A protein surface that mixes charged side chains, aromatic rings and exposed loop backbone poses a problem of matching: a binder has to cover the nonpolar parts while replacing the hydrogen bonds that the polar parts make with water. The site considered here lies on a RelE/ParE family toxin from a type II toxin-antitoxin system, and the binder is a nanobody.

Target sequence: MNWNIEYSKRANDFIEEHGIRERVRESIKNFILKITGLNINIDVKKLKGEWAGYYRIRKGKIRIILNPSIESKSIFVDVVDFRGNVYK

Starting nanobody: QVQLVESGGGLVQPGGSLRLSCAASGFTFHSYHIRSMGWFRQAPGQGLEAVAAINFTGDYKYYADSVKGRFTISRDNSKNTLYLQMNSLRAEDTAVYYCAASRSAFLRDADYADYWGQGTLVTVSS

In silico complex, binder last:
């Protein structure tokens, strides 16, 4: 996949603080595979309200909030957090 | 390349109204993941203050407490233009107003603005 993944300042800071960049990349890769047609089982939810246009992914204790563009083959990651902190 | 250009600033008396415009070019919401736009202002000798923001669907809007009920943010997607209607203006609203765009959902902190306009001056004085 030749998708571009970009991170917000807060997401990048959290990733660096906890050393989880590869785990986050793997979760995003699986999300891309699912939205492009593979029948894989991932914990994903389309968000509403002020998060309209975003998806939440969970993998283990990691939560990722991102928005995809299939048209431009890109992902913007807005929040990365551990469970219980993503919505603070 | 993304470009934001503000207009509509000027001199107005207290109690008056102004409508600011921010013409955006060089992006679509899909191509650059722009998910919110907003207005910030900076009064002389002060830091940047978030004034209002709107998400990409237009369904969620944020207003600073100091402007609630007086200012209205809106967007015209066909013209790729953001607006700020400012009513019941007060002397403390005097500032340079900046349009900003963000890939983040909550443009309430200038650190999350990805793109900025050059600013337009609003002066509220008798």
């Amino acid at each position: 996949m030749n998708w571009n993944i970009e991170y917000s300042k807060r997401a990048n800071d959290f990733i660096e603080e906890h050393g989880i960049r590869e785990r986050v990349r793997e979760s995003i890769k699986n999300f891309i595979l699912k939205i492009t047609g593979l029948n894989i089982n991932i914990d994903v939810k389309k968000l509403k309200g002020e998060w309209a246009g975003y998806y939440r992914i969970r993998k283990g204790k990691i939560r990722i909030i991102l928005n995809p563009s299939i048209e431009s083959k890109s992902i913007f990651v807005d929040v990365v957090d551990f469970r219980g902190n993503v919505y603070k | 390349q993304v470009q934001l250009v503000e207009s509509g600033g000027g001199l107005v008396q207290p109690g008056g109204s102004l409508r600011l415009s921010c013409a955006a070019s060089g992006f679509t919401f899909h191509s650059y993941h722009i998910r919110s736009m907003g207005w910030f202002r900076q009064a002389p000798g002060q830091g940047l203050e978030a004034v209002a923001a709107i998400n990409f669907t237009g369904d969620y809007k944020y207003y600073a407490d100091s402007v609630k009920g007086r200012f209205t943010i809106s967007r015209d997607n066909s013209k790729n233009t953001l607006y700020l209607q400012m009513n019941s203006l007060r002397a403390e609203d005097t500032a340079v107003y900046y349009c900003a765009a963000s890939r983040s959902a909550f443009l309430r902190d200038a650190d999350y603005a990805d793109y900025w306009g050059q600013g337009t001056l609003v002066t509220v004085s008798s």

All structures and outcomes described here are computed predictions, not experimental measurements. Residues are numbered sequentially along each chain, not by an antibody scheme. Each design is compared with its parent, the best design so far. The first parent is the starting nanobody, which has no reliably predicted position on the target.

When His33Glu in CDR1 and Phe106Glu in CDR3 are applied, predicted binding weakens. Both edits add negative charge, and one removes a hydrophobic ring, but neither this design nor the parent is placed well enough for contacts to explain the loss.

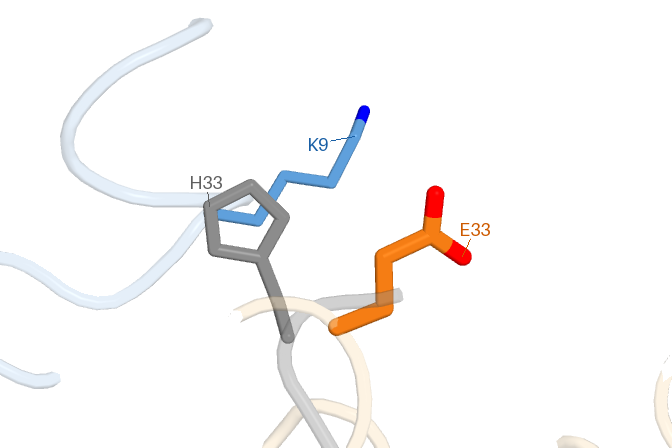
His33Glu is shown near target Lys9, with the old binder laid onto the new pose, the old side chain gray, the new one orange and the target residue blue. Each close-up shows one of several predicted models, with close polar atoms joined by dashes; some don't hold up in repeat predictions, and the text doesn't count them.

Carrying His30Ser and His33Arg in CDR1 and Asn55Gln in CDR2, the binder is about unchanged in predicted binding. Its position on the target remains uncertain, and the edits are not kept.

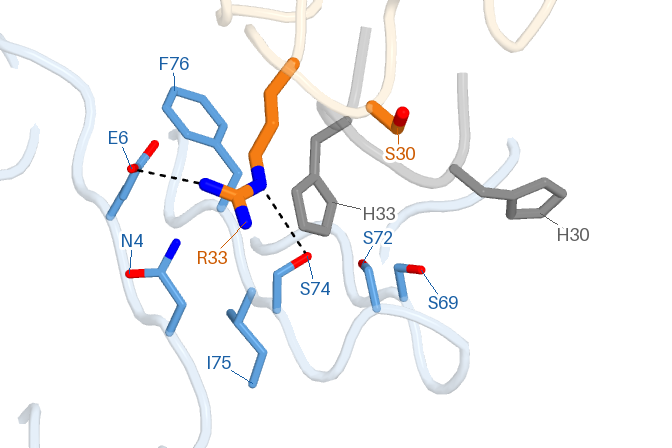
His33Arg and His30Ser are shown with target residues including Glu6, Ser69 and Phe76.

If the binder undergoes Tyr32Phe and His33Asn in CDR1 and Phe56Ser in CDR2, its complex is expected to form less readily. With no dependable pose, there are no contacts to account for this, and the starting nanobody remains the parent.

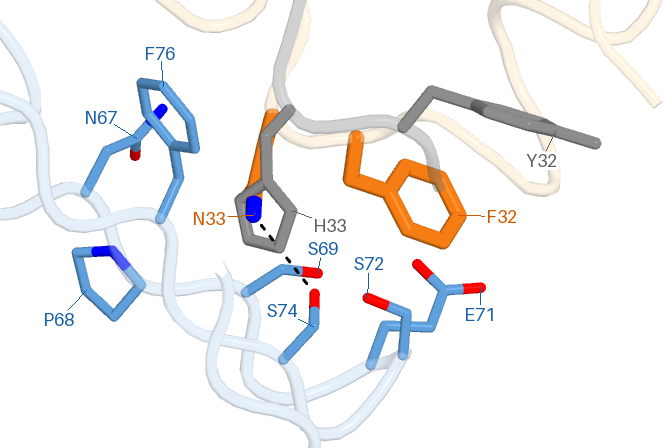
His33Asn and Tyr32Phe are shown with target residues including Asn67, Ser69 and Phe76.

For the variant with Asn55Gln in CDR2 and Ala113Ile in CDR3, the predicted strength of binding grows. A defined pose emerges, in which Gln55 hydrogen-bonds to the backbone of target Glu50, a loop residue, while Ile113 makes no lasting contact. The extra methylene of glutamine may bring its amide within reach of the loop. However, Asn55Gln gives no gain alongside His30Ser and His33Arg, so it cannot take the credit alone. Both edits are carried forward.

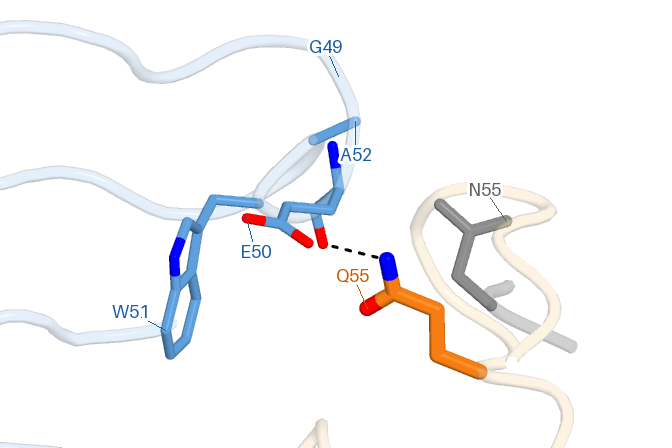
Asn55Gln is shown beside target Gly49, Glu50, Trp51 and Ala52.

When His33Tyr and Phe106Arg are applied, modelled binding stays about the same. Position 33 does not engage the target with either side chain. Phe106 lies against target Glu50 and Trp51, and arginine preserves the Trp51 contact, plausibly because its flat, cationic guanidinium group also suits an indole ring. The parent is retained.

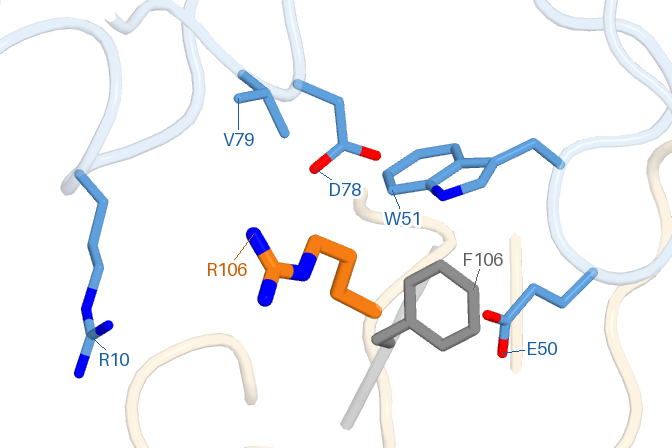
Phe106Arg is shown with target Arg10, Glu50, Trp51, Asp78 and Val79.

Carrying His30Thr, Ser31Gly and His33Tyr in CDR1 and Thr57Met in CDR2, the binder is greatly improved in predicted binding. Thr57 hydrogen-bonds to the backbone of target Ala52, whereas Met57 rests against Ala52 and Gly53. A flexible nonpolar chain may cover these small residues well. The CDR1 positions make no stable contact before or after, although they could influence loop shape, so the gain belongs to the set. This design becomes the parent.

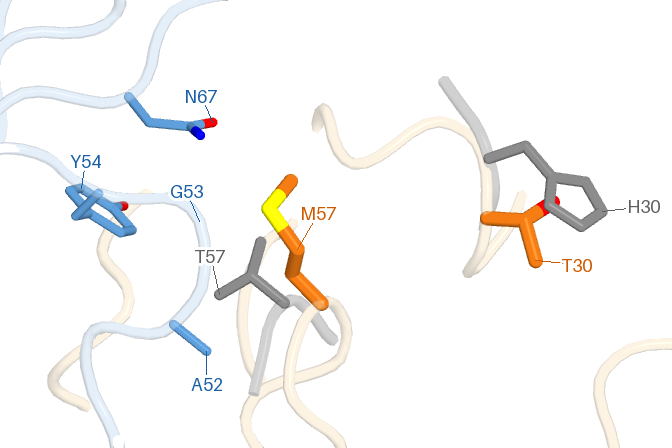
Thr57Met and His30Thr are shown with target Ala52, Gly53, Tyr54 and Asn67.

If the binder undergoes Gln55Arg, Met57Ser and Gly58Asn in CDR2 and Ala105Leu in CDR3, its complex is predicted to form far less readily. In the parent, Gln55 hydrogen-bonds to the backbone of target Glu50 and Ala52, Met57 covers the same loop, and Gly58 grazes Ala52. Binder Ala105 sits against target Trp51 and Tyr54, with its backbone bonded to Asp78. The variant has no reliable pose, perhaps because so much of this close fit changes at once, and it is set aside.

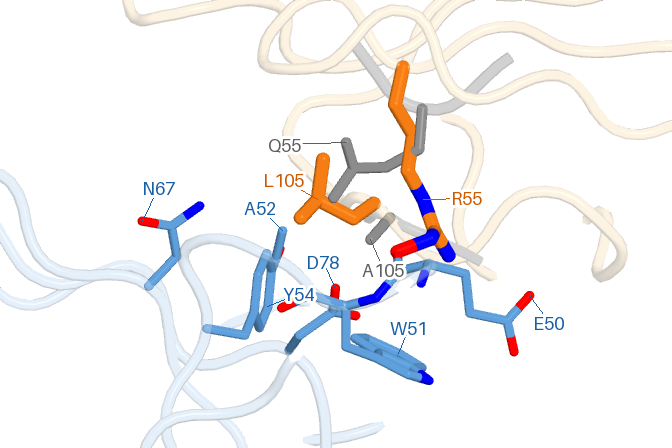
Ala105Leu and Gln55Arg are shown with target residues including Glu50, Trp51, Tyr54 and Asp78.

For the variant with Gly58Tyr and Tyr60Asn in CDR2 and Arg103Val and Tyr112Gln in CDR3, computed binding strength shrinks sharply. In the parent, Tyr60 lies over target Gly49 and Glu50, Arg103 pairs with target Glu6 and leans on Phe76, and Tyr112 meets target Arg10 on a helix. The edits remove aromatic surface and a complementary charge while adding bulk beside the target loop. Any of these could explain why the binder can no longer be placed, and none is kept.

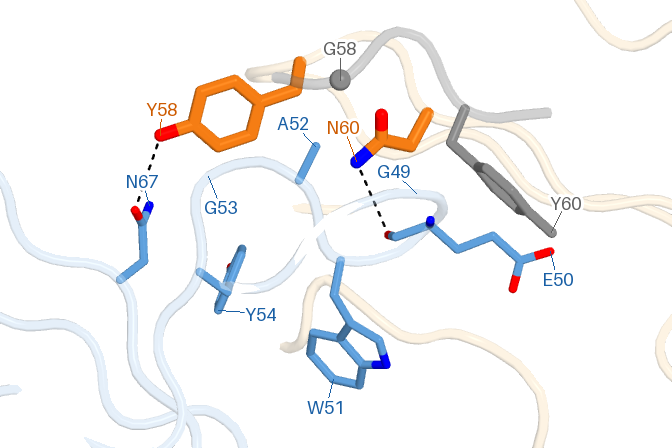
Tyr60Asn and Gly58Tyr are shown with the target loop from Gly49 to Tyr54 and with Asn67.

When Arg35Phe in CDR1 is applied with Gln55Leu and Gly58Ser, binding is expected to weaken greatly. The parent's Arg35 lies against target Tyr54 and Phe76 and hydrogen-bonds to Asn67. Phenylalanine cannot supply that bond, nor can leucine replace the Gln55 amide. Losing these polar groups may be why the pose becomes uncertain, though the edit at Gly58 could contribute. The parent stands.

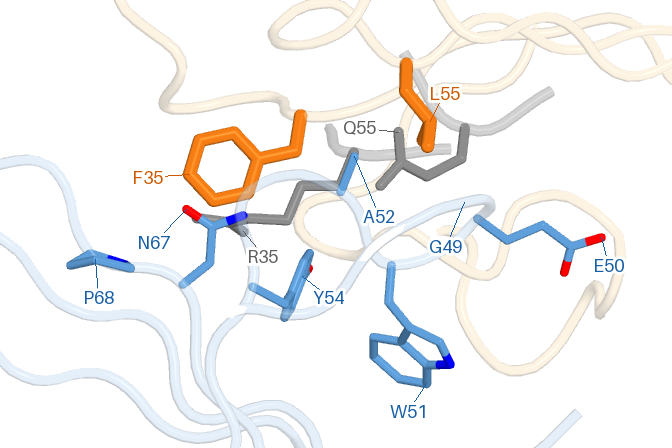
Arg35Phe and Gln55Leu are shown with target residues including Glu50, Ala52, Tyr54 and Asn67.

Carrying Met57Arg with Phe106Leu and Arg108Tyr in CDR3, the binder is impaired in predicted binding. Arg57 only skims target Ala52 and Gly53, Leu106 keeps target Trp51 but loses Arg10, and position 108 trades a salt bridge with target Glu50 for a hydrogen bond to Arg10. Binder Tyr112 gains contact with target Lys9, but Gln55 loses its bond to target Ala52 and Tyr60 leaves target Gly49. A looser hold by CDR2 may outweigh the gains, and the edits are dropped.

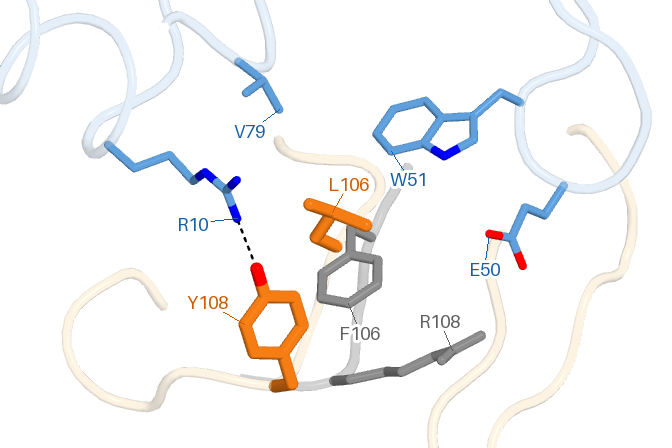
Phe106Leu and Arg108Tyr are shown with target Arg10, Glu50, Trp51 and Val79.

If the binder undergoes Tyr60Arg in CDR2 and Ser104Asn in CDR3, its complex is expected to form much less readily. The parent's Ser104 hydrogen-bonds to Asp78 on a target strand, where a larger amide may fit poorly, and Arg60 lacks the ring that covers target Gly49 and Glu50. No trustworthy pose remains to separate these effects, and the parent is kept.

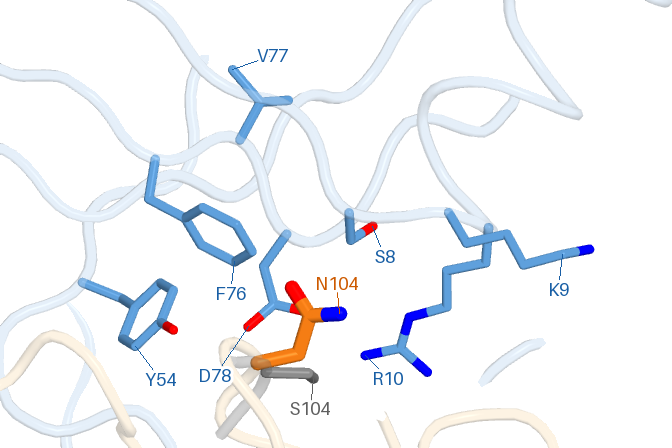
Ser104Asn is shown, with the variant laid onto the parent's pose, near target residues including Tyr54, Phe76 and Asp78.

For the Met57Arg, Gly58Asn and Ala105Leu variant, predicted binding strength shrinks. Leu105 retains alanine's contacts with target Trp51, Tyr54 and Asp78, and binder Tyr112 picks up target Lys9. In CDR2, Arg57 leaves the target loop and just brushes Asn67. Asn58 bonds to the backbone of target Glu50, but Gln55 loses its bonds to that loop and Tyr60 loses target Gly49. The new hydrogen bond appears to be a poor exchange, and the design is not adopted.

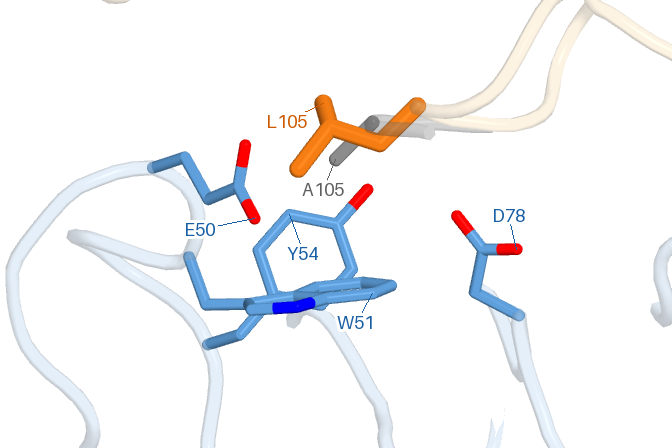
Ala105Leu is shown with target Glu50, Trp51, Tyr54 and Asp78.

When Arg35Lys, Ser104Arg and Phe106Leu are applied, modelled binding weakens severely. The binder loses its defined position, so the cause can only be inferred. Lysine keeps the charge of Arg35 but lacks its planar group for target Tyr54, Phe76 and Asn67. Arg104 complements target Asp78 in charge but may be too large for the space serine occupies, and Leu106 removes a ring beside target Trp51. The parent is unchanged.

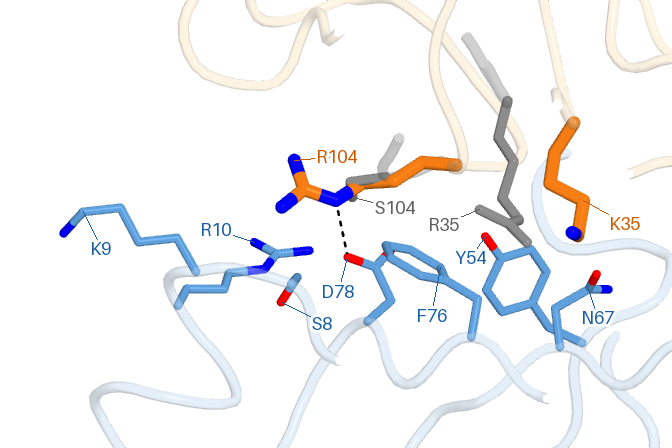
Ser104Arg and Arg35Lys are shown with target residues including Tyr54, Asn67, Phe76 and Asp78.

Carrying Phe106Arg, Arg108Tyr and Asp109Arg in CDR3, the binder is about equal to the parent in predicted binding. Arg106 keeps target Trp51 but not Arg10, Tyr108 has no steady partner, and position 109 stays out of contact. The salt bridge from Arg108 to target Glu50 thus disappears without a net cost, suggesting that it is dispensable in this setting. The edits are not carried forward.

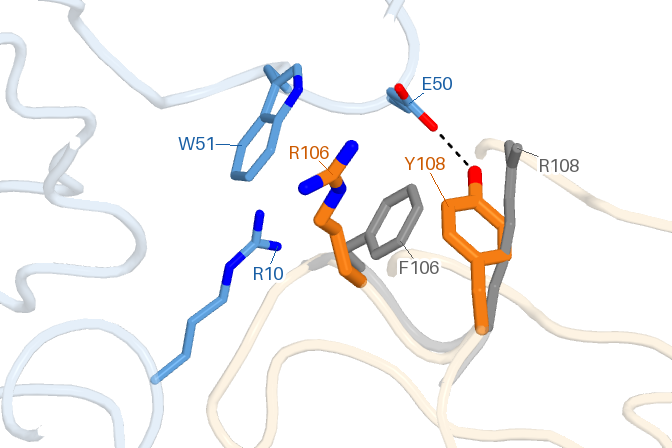
Phe106Arg and Arg108Tyr are shown with target Arg10, Glu50 and Trp51.

If the binder undergoes Met57Arg and Phe106Arg, its complex is predicted to form less readily. Arg106 again meets target Trp51, and binder Tyr32 gains target Ser69, but Arg57 makes only glancing contact with target Ala52, Gly53 and Asn67. Because other designs tolerate Phe106Arg, the lost methionine packing is the likelier cause. The parent is retained.

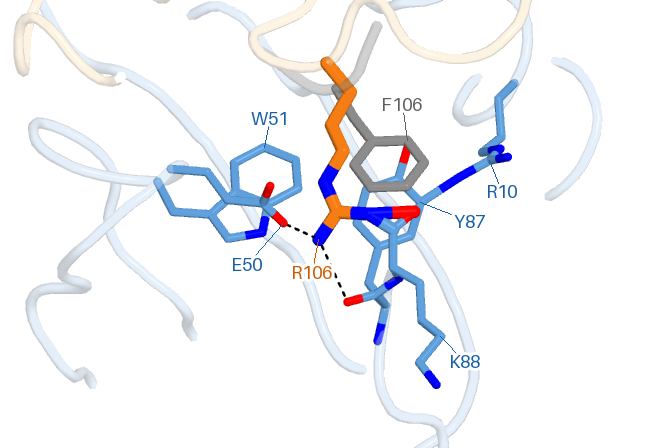
Phe106Arg is shown with target Arg10, Glu50, Trp51, Tyr87 and Lys88.

For the variant with Asp59Gly in CDR2 and Phe106Arg and Leu107Gly in CDR3, predicted binding strength grows. Positions 59 and 107 have no persistent contact before or after. Arg106 holds target Trp51 and gives up Arg10, which now forms a salt bridge with binder Asp111. The glycines may let the loops adjust to allow this pairing, since other Phe106Arg designs do not gain it, but no edit is isolated. All three are kept.

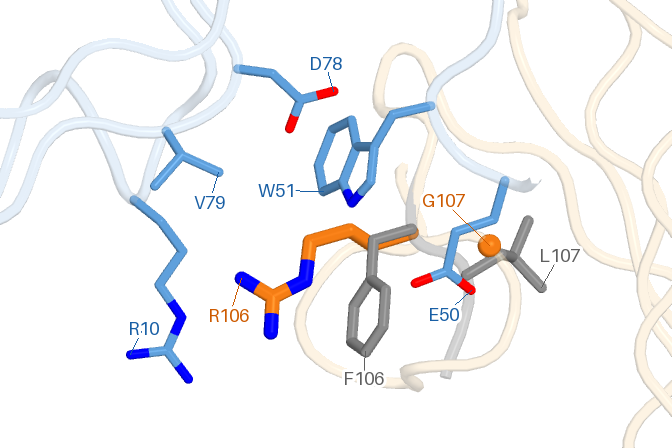
Phe106Arg and Leu107Gly are shown with target Arg10, Glu50, Trp51, Asp78 and Val79.

This last design is the best overall. It is predicted to bind far better than the starting nanobody, with moderate confidence in its interface, and it carries His30Thr, Ser31Gly, His33Tyr, Asn55Gln, Thr57Met, Asp59Gly, Phe106Arg, Leu107Gly and Ala113Ile.

Final nanobody: QVQLVESGGGLVQPGGSLRLSCAASGFTFTGYYIRSMGWFRQAPGQGLEAVAAIQFMGGYKYYADSVKGRFTISRDNSKNTLYLQMNSLRAEDTAVYYCAASRSARGRDADYIDYWGQGTLVTVSS

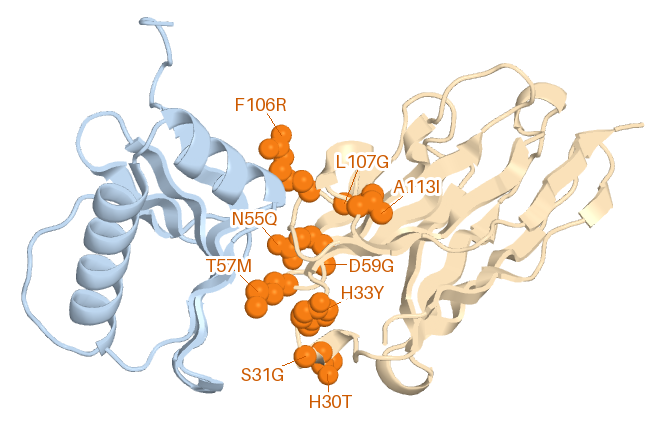
The final complex is shown with the target pale blue, the binder pale orange and the side chains that differ from the start as orange spheres.

The predictions favor a binder whose CDR2 fits closely along the target loop, with an amide at 55 for the backbone of Glu50 and Ala52, glycine at 58, and an aromatic ring at 60 over Gly49 and Glu50. They favor methionine at 57, which rests on target Asn67 in the final complex. Toward the target strands, the favored design uses Arg35 for Asn67, Phe76 and nearby Tyr54, Arg103 for Glu6, and the small hydroxyl side chain of Ser104 for Asp78. Binder Ala105 and either phenylalanine or arginine at 106 cover target Trp51, while Asp111 and Tyr112 engage target Arg10.

The predictions disfavor arginine at 57, any side chain at 58, and replacement of Arg35, Gln55, Tyr60 or Ser104. Each of these cautions rests on combined edits, but together they argue against adding charge or bulk at the expense of existing hydrogen bonds and close packing.